A binder to this site on an actinomycete acyl carrier protein faces a mixed surface, where exposed hydrophobic side chains lie among serines and acidic residues. Covering the nonpolar groups releases water favorably, but any hydroxyl or carboxylate buried with them needs a new partner.

The target sequence is: MTDAAASTATAVDRTKAVETIASALAEVLGHDLPDLTEDSRLFDQVGLDSSGVFELLMALEEAFSIELDTDNLEMSHFESVRTLADFLLGEMGA

The starting nanobody is: EVQLLESGGGEVQPGGSLRLSCAASGFTSRTLLQSWYRQAPGKQREWVSTILLNFQPDYAESVKGRFTISRDNAKNTLYLQMSSLRAEDTAVYYCAKYVRRRDGGGRVYILYWGQGTLVTVKP

Computed backbone of the complex, before any changes:
């Protein structure tokens, strides 16, 4: 069993999701986010508002070529980069 | 056929209240964003309030504390409770709905508008 291989594959997929979220956030907000981490809170630290969430949703659906299940979307999914990445990976992996 | 139909407009004295409704029919996709806009005579349409998904509503500064947006998903109806009405609130009020729709091989985001309901606040 190669836990490193499984961890590497998971880390690559998650790393791509986080990078894509960061790119989309920078585009929506109109500026770079050099201090962004998975623990960054999107509303009170990054400065995302409700119109920004709508734009982010559209950007993420385009970037990942997916249709997010909007019936399952909740404000808690946009609390941090981590929670949004977890939700996206679940939508793409499931 | 998709439709948005506003109702509840009318004439009211300053300081009065009205509740607007926007009945949606024919939509098969879940709504991403629902909003109220208004257009006073001779002016451009301006944003009033928005509900995105299940998030807390957002309001234009000019109506904060006086207007409340809400919805009833079981009735497919969006509401705007207006209170402390002023002459400058006189306008045709429109509801709008952003939906995601599949069209053959892709996604399309479409904004739908209602026909409007007139609110007149007497001078």
């Amino acid at each position: 069993m190669t836990d490193a291989a499984a961890s590497t594959a998971t880390a690559v997929d998650r790393t791509k999701a986080v990078e894509t979220i960061a790119s989309a956030l920078a585009e929506v907000l109109g500026h770079d986010l050099p201090d962004l981490t998975e623990d960054s809170r999107l509303f009170d630290q990054v400065g995302l508002d409700s119109s920004g969430v709508f734009e982010l949703l559209m950007a993420l659906e385009e970037a990942f070529s997916i249709e997010l299940d909007t019936d399952n979307l909740e404000m808690s999914h946009f609390e941090s980069v981590r929670t949004l990445a977890d939700f996206l990976l679940g939508e793409m992996g499931a | 056929e998709v439709q948005l139909l506003e109702s509840g407009g009318g004439e009211v004295q300053p300081g009065g209240s009205l509740r607007l409704s926007c009945a949606a029919s024919g939509f098969t996709s879940r709504t991403l964003l629902q909003s109220w806009y208004r257009q006073a005579p001779g002016k451009q349409r301006e944003w009033v309030s928005t509900i995105l998904l299940n998030f807390q509503p957002d309001y234009a500064e000019s109506v904060k504390g006086r207007f409340t947006i809400s919805r009833d998903n079981a009735k497919n109806t969006l509401y705007l409770q207006m209170s402390s009405l002023r002459a400058e609130d006189t306008a045709v009020y429109y509801c709008a709905k952003y939906v995601r729709r599949r069209d053959g091989g892709g996604r399309v985001y479409i904004l739908y508008w209602g026909q409007g309901t007139l609110v007149t606040v007497k001078p």

Residues are numbered sequentially along each chain, without an antibody scheme. All structures are predicted, and changes in binding are judged by a computed interface score rather than by experiment. Each design makes substitutions in the baseline, the best binder up to that point.

The first design combines Thr31Ile and Leu32Ser in CDR1 with Gln56Val in CDR2, and is superior by the score. Whereas the starting nanobody cannot be placed reliably, Ile31 now lies against the target's Phe54, Leu57, Met58, Leu68 and Thr70, and Val56 against its Phe43 and Ser50. Ser32 only grazes target Phe54. The new hydrophobic packing plausibly helps, though individual contributions are unresolved. All three substitutions enter the baseline.

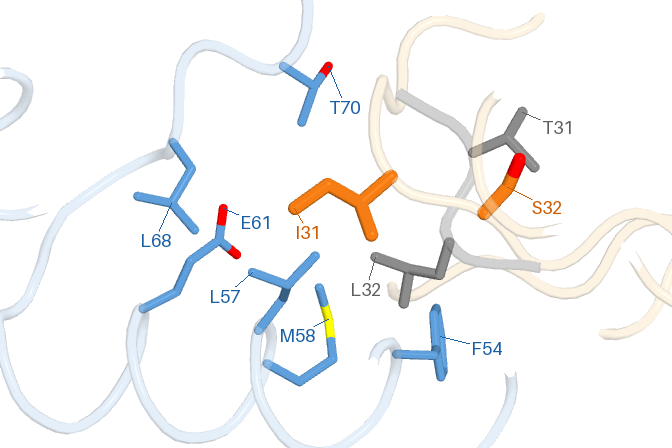
Thr31Ile and Leu32Ser near target Phe54 and Met58, with the old binder overlaid on the new pose (old side chains gray, new orange, target blue). Throughout, dashed lines are the polar contacts of just the one model drawn; the text goes by what most predictions agree on, which may be fewer bonds.

Leu52Arg, in CDR2, is predicted to be very harmful. The leucine covers target Val53 and Phe54, and with arginine no reliable complex emerges, probably because a long, charged side chain suits this nonpolar patch poorly.

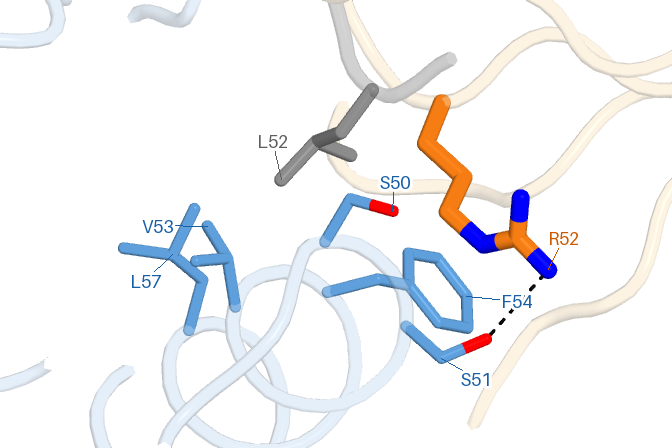
Leu52Arg beside target Val53 and Phe54.

Ile31Leu leaves the score essentially unchanged. Leucine keeps the contacts with target Phe54, Leu57, Met58 and Thr70, reaches Glu61 and forms a backbone hydrogen bond with Leu68. Either isomer appears to fit, and the baseline retains isoleucine.

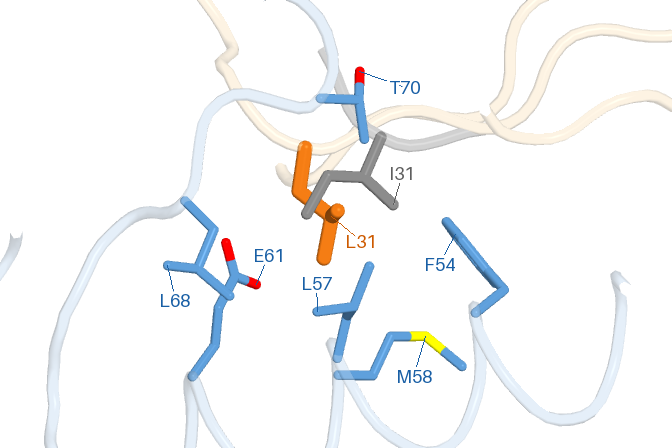
Ile31Leu among target Phe54, Leu57, Met58 and Leu68.

Together, Leu53Thr and Asp58Arg in CDR2 and Arg102Lys in CDR3 are inferior by the score. In the baseline, Leu53 meets target Thr70 and Leu73, Asp58 hydrogen-bonds to target Ser50, and Arg102 pairs with target Glu61 and Glu67. The variant has no dependable placement, and the responsible substitution cannot be identified.

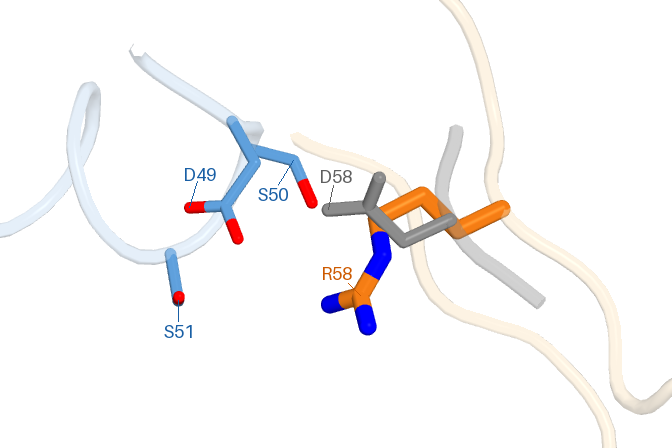
Asp58Arg near target Asp49 and Ser50.

A design carrying Leu33Thr in CDR1, Asp58His and Arg102Tyr is far inferior by the score. Leu33 normally rests on target Ser50, Ser51 and Phe54, but here the binding mode becomes uncertain. Replacing the binder's Asp58 removes a like charge near target Asp49, yet any relief is evidently outweighed.

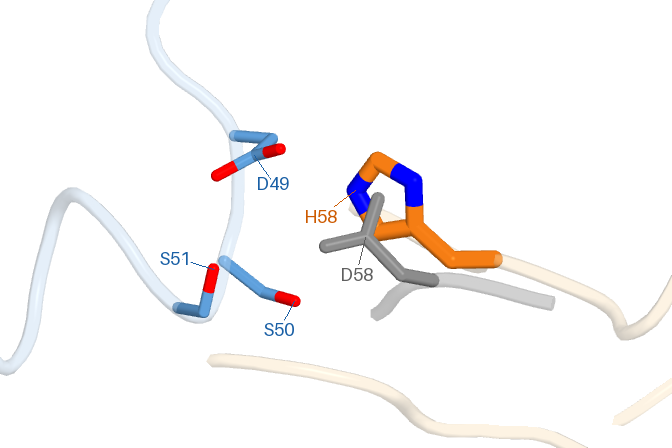
Asp58His beside target Asp49, Ser50 and Ser51.

Leu33Ile, Phe55Glu in CDR2 and Tyr98Trp in CDR3 are jointly predicted to be very harmful, leaving no credible complex. The binder's Phe55 lies across target Leu73, Glu74, Met75 and Phe78, so glutamate would plausibly sacrifice packing and add repulsion. The other substitutions both alter neighbors of target Phe54 and may also contribute.

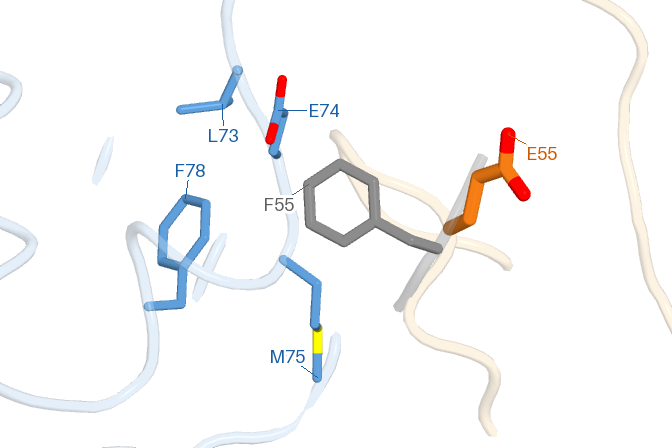
Phe55Glu, overlaid on the earlier pose, with target Leu73, Glu74, Met75 and Phe78.

Tyr98Arg alone is predicted to be very helpful and joins the baseline. Arginine contacts target Phe54, as tyrosine does, while the binder's Arg107 gains a salt bridge to target Glu27. A likely explanation is that arginine preserves the packing while bringing positive charge to an acidic protein.

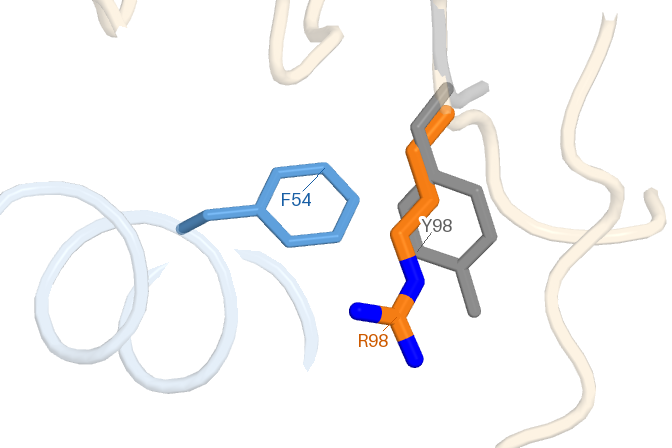
Tyr98Arg against target Phe54.

With Leu33Phe, the design is far inferior by the score and cannot be placed with confidence. The space that leucine occupies against target Ser50, Ser51 and Phe54 seems selective for shape, since hydrophobicity alone does not suffice.

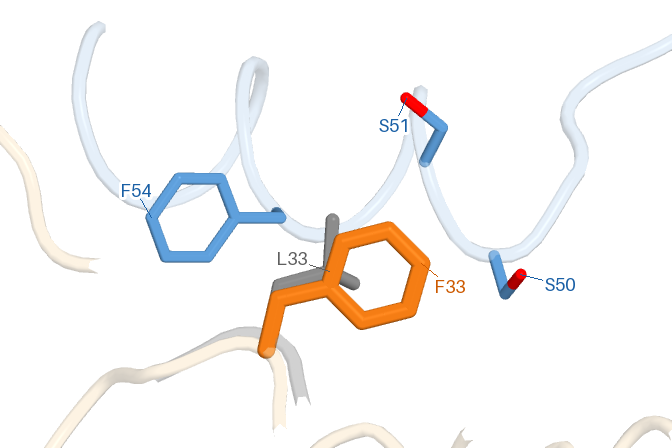
Leu33Phe beside target Ser50, Ser51 and Phe54.

Arg30Lys in CDR1, with Arg100Val and Tyr109Phe in CDR3, is predicted to be harmless but brings no gain and is not kept. Position 30 loses salt bridges to target Asp69 and Asp71, while Val100 still touches target Met58 and Phe109 target Phe54. Those bridges may be dispensable, or offset by new polar contacts from the binder's Arg102.

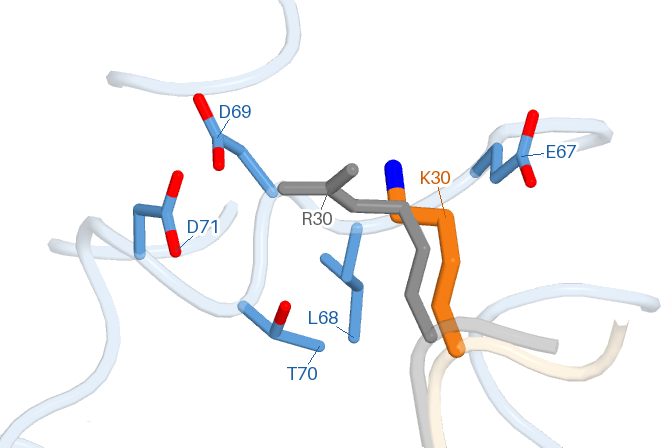
Arg30Lys near target Asp69 and Asp71.

Pro57Lys, in CDR2, is superior by the score and is carried forward. Neither residue contacts the target consistently, although the binder's Leu53 now reaches target Phe78. Added charge or a freer backbone could be responsible, but the contacts do not settle the matter.

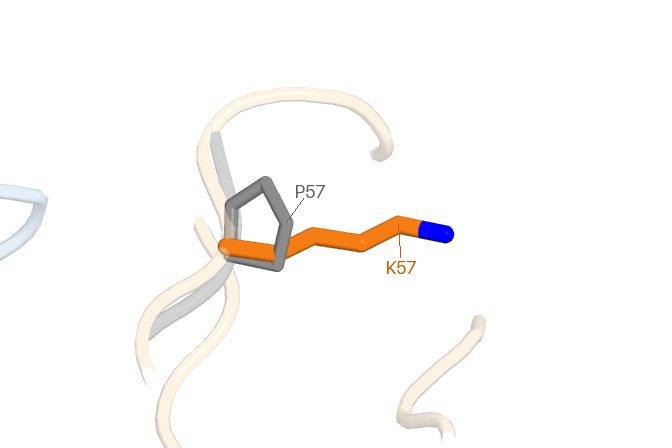
Pro57Lys, with no target residue close enough to draw.

Combining Arg30Lys, Leu52Val and Arg100Tyr makes no clear difference to the score, so the baseline stands. Lys30 pairs with target Asp69, Val52 keeps leucine's partners and adds target Ser50, and Tyr100 stays on target Met58. Losses elsewhere, including the bridge from Arg102 to target Glu67, may balance the gains.

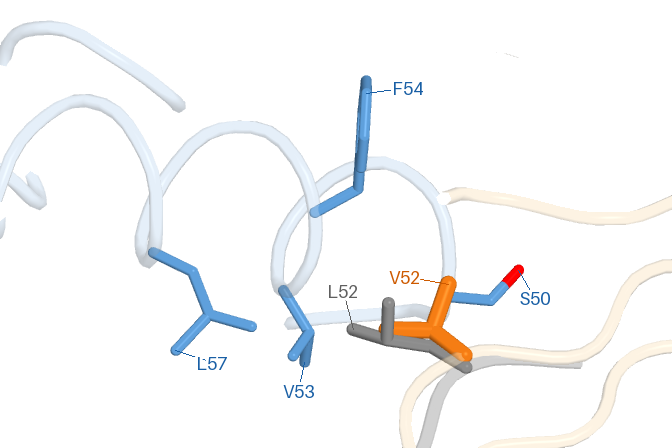
Leu52Val among target Ser50, Val53 and Phe54.

Ser32Gly, Leu33Ile and the CDR3 substitution Gly106Ser are predicted to be very harmful as a set, and yield no trustworthy pose. Ser32 and Gly106 only brush target Phe54 and Glu62, respectively. Suspicion therefore falls on losing the more closely packed Leu33, although the glycine exchanges could also disturb the loops.

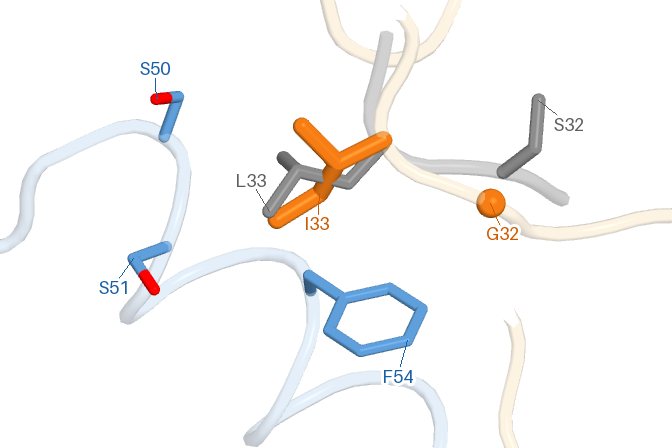
Leu33Ile and Ser32Gly near target Ser50, Ser51 and Phe54.

On its own, Leu52Val is neutral by the score and is not adopted. Valine keeps target Phe54 and exchanges target Val53 for Ser50, while the binder's Val56 takes up the vacated contact. A smaller aliphatic residue thus seems adequate.

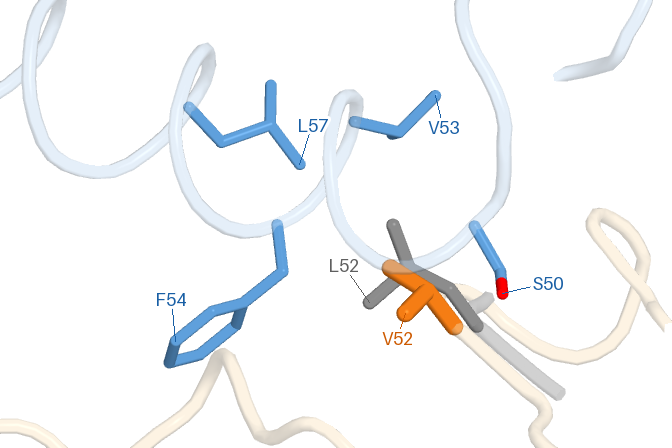
Leu52Val facing target Ser50, Val53 and Phe54.

The CDR3 substitutions Asp103Val, Arg107Tyr and Val108Glu are predicted to be harmless, without displacing the baseline. Positions 103 and 108 make no persistent contact. Tyr107 still touches target Glu62 but gives up arginine's salt bridges to that residue and Glu27, so the contacts do not readily explain the tolerance.

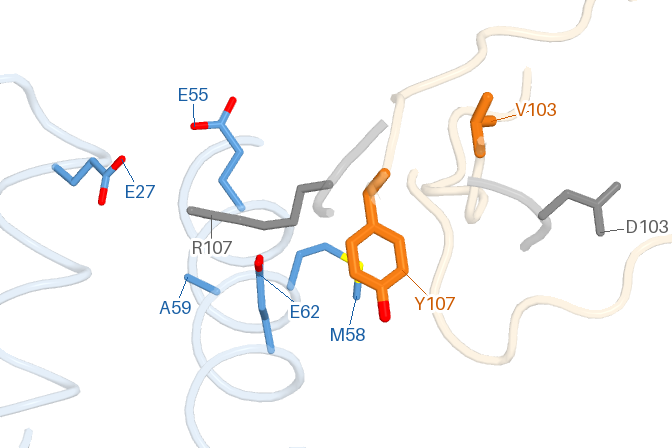
Arg107Tyr and Asp103Val with target Glu27, Met58 and Glu62.

Tested singly, Arg30Lys leaves the score about level and the baseline intact. Both side chains merely skim the target around Thr70, suggesting a peripheral position.

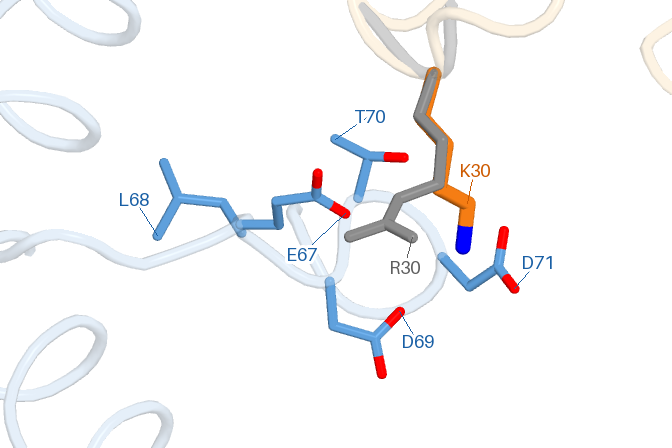
Arg30Lys alongside target Glu67 through Asp71.

Leu52Val, Arg98Lys and Arg102Pro together are predicted to be helpful, and all pass into the baseline. Val52 and Lys98 maintain contact with target Phe54, while the binder's Thr50 and Val56 gain target Serine 50 and Val53, respectively. Salt bridges from Arg98 to target Glu55 and from Arg102 to target Glu67 disappear. Since Leu52Val alone is neutral, the gain presumably involves the CDR3 substitutions, perhaps through proline stiffening the loop.

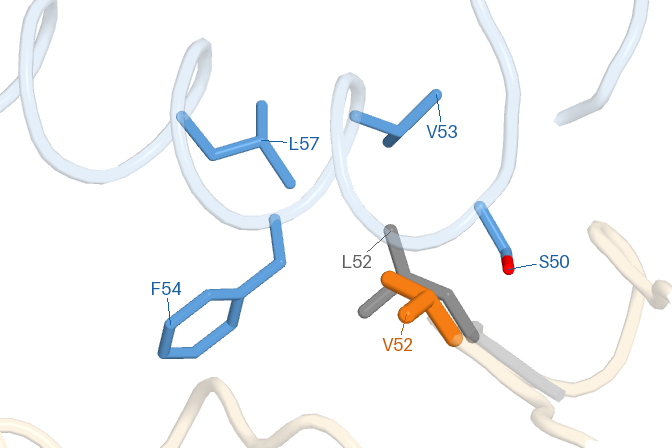
Leu52Val with target Ser50, Val53, Phe54 and Leu57.

A design with Val52Ile, Val56Ile and Tyr109Asn scores much like the baseline and is set aside. Ile52 adds target Val53 and Ile56 adds target Phe78, whereas Asn109 trades packing against target Phe54 and Met58 for a hydrogen bond to Glu55. These effects may cancel.

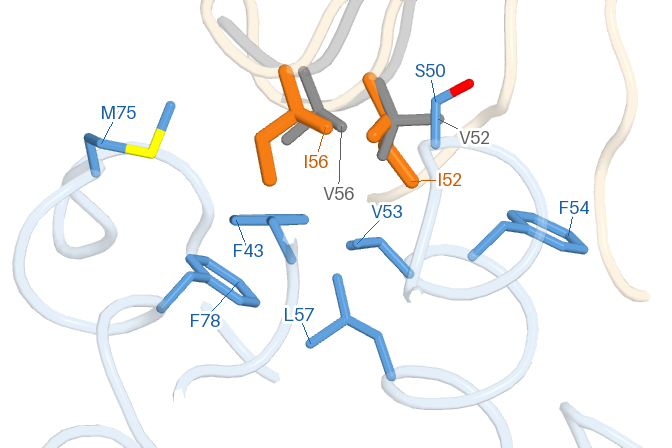
Val56Ile and Val52Ile near target Phe43, Val53 and Phe78.

Arg30Lys, Val99Gly in CDR3 and Arg107Met give a design that is inferior by the score. Lys30 bridges to target Asp69 and Asp71, but Met107 loses the pairing with target Glu27 and Glu62. Because an earlier design tolerates that loss, loosening of CDR3 by Gly99 is also a candidate, although this position makes no stable target contact.

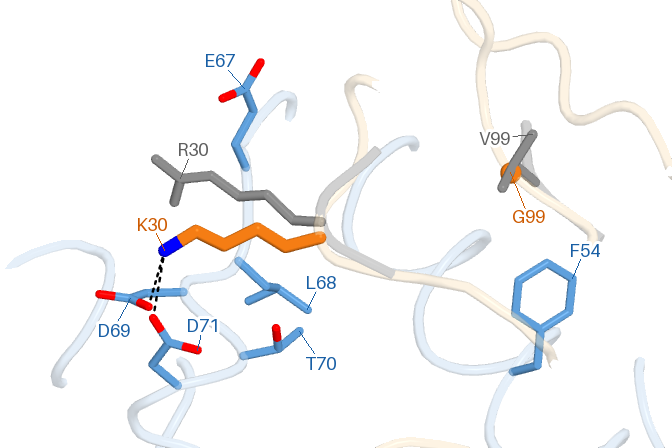
Arg30Lys and Val99Gly with target Phe54, Asp69 and Asp71.

The combination of Ile31Tyr, Leu53Met and Arg107Phe is predicted to be very harmful. Tyr31 adds a hydrogen bond to target Glu61, but Met53 keeps only target Leu57, losing Thr70, Leu73 and Phe78. Phe107 cannot form salt bridges, and the binder's Asp58 loses its bond to the backbone of target Ser50. A poorer seating of CDR2 may underlie the result.

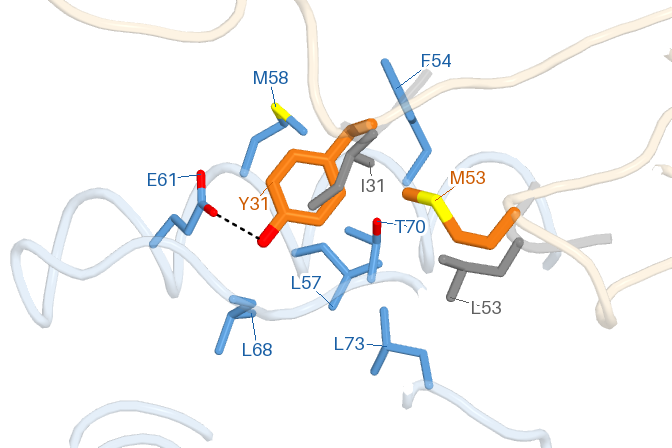
Ile31Tyr and Leu53Met among target Leu57, Glu61, Thr70 and Leu73.

The best design overall, far superior to the start by the score and with a confidently predicted interface, carries Thr31Ile, Leu32Ser, Leu52Val, Gln56Val, Pro57Lys, Tyr98Lys and Arg102Pro.

Its sequence is: EVQLLESGGGEVQPGGSLRLSCAASGFTSRISLQSWYRQAPGKQREWVSTIVLNFVKDYAESVKGRFTISRDNAKNTLYLQMSSLRAEDTAVYYCAKKVRRPDGGGRVYILYWGQGTLVTVKP

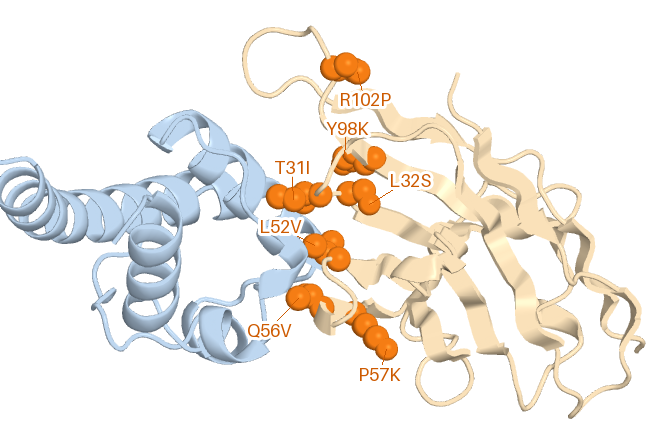
The final complex, with the target pale blue, the binder pale orange and substituted side chains as orange spheres.

The predictions favor a binder that covers target Phe54 and its nonpolar neighbors with aliphatic side chains: isoleucine or leucine at 31, leucine at 33 and 53, and valine or a similar residue at 52 and 56. The binder's Phe55 extends this cover to target Met75 and Phe78, while its Asp58 hydrogen-bonds to target Ser50. Around this core, they favor a long basic side chain at 98 and lysine at 57, whereas individual salt bridges from 30, 102 and 107 appear replaceable. The clearest things to avoid are arginine at 52 and phenylalanine at 33. Designs with other replacements at 33, 53, 55 or 58, tyrosine at 31 or glycine at 99 are also disfavored, though that evidence comes only from combined substitutions.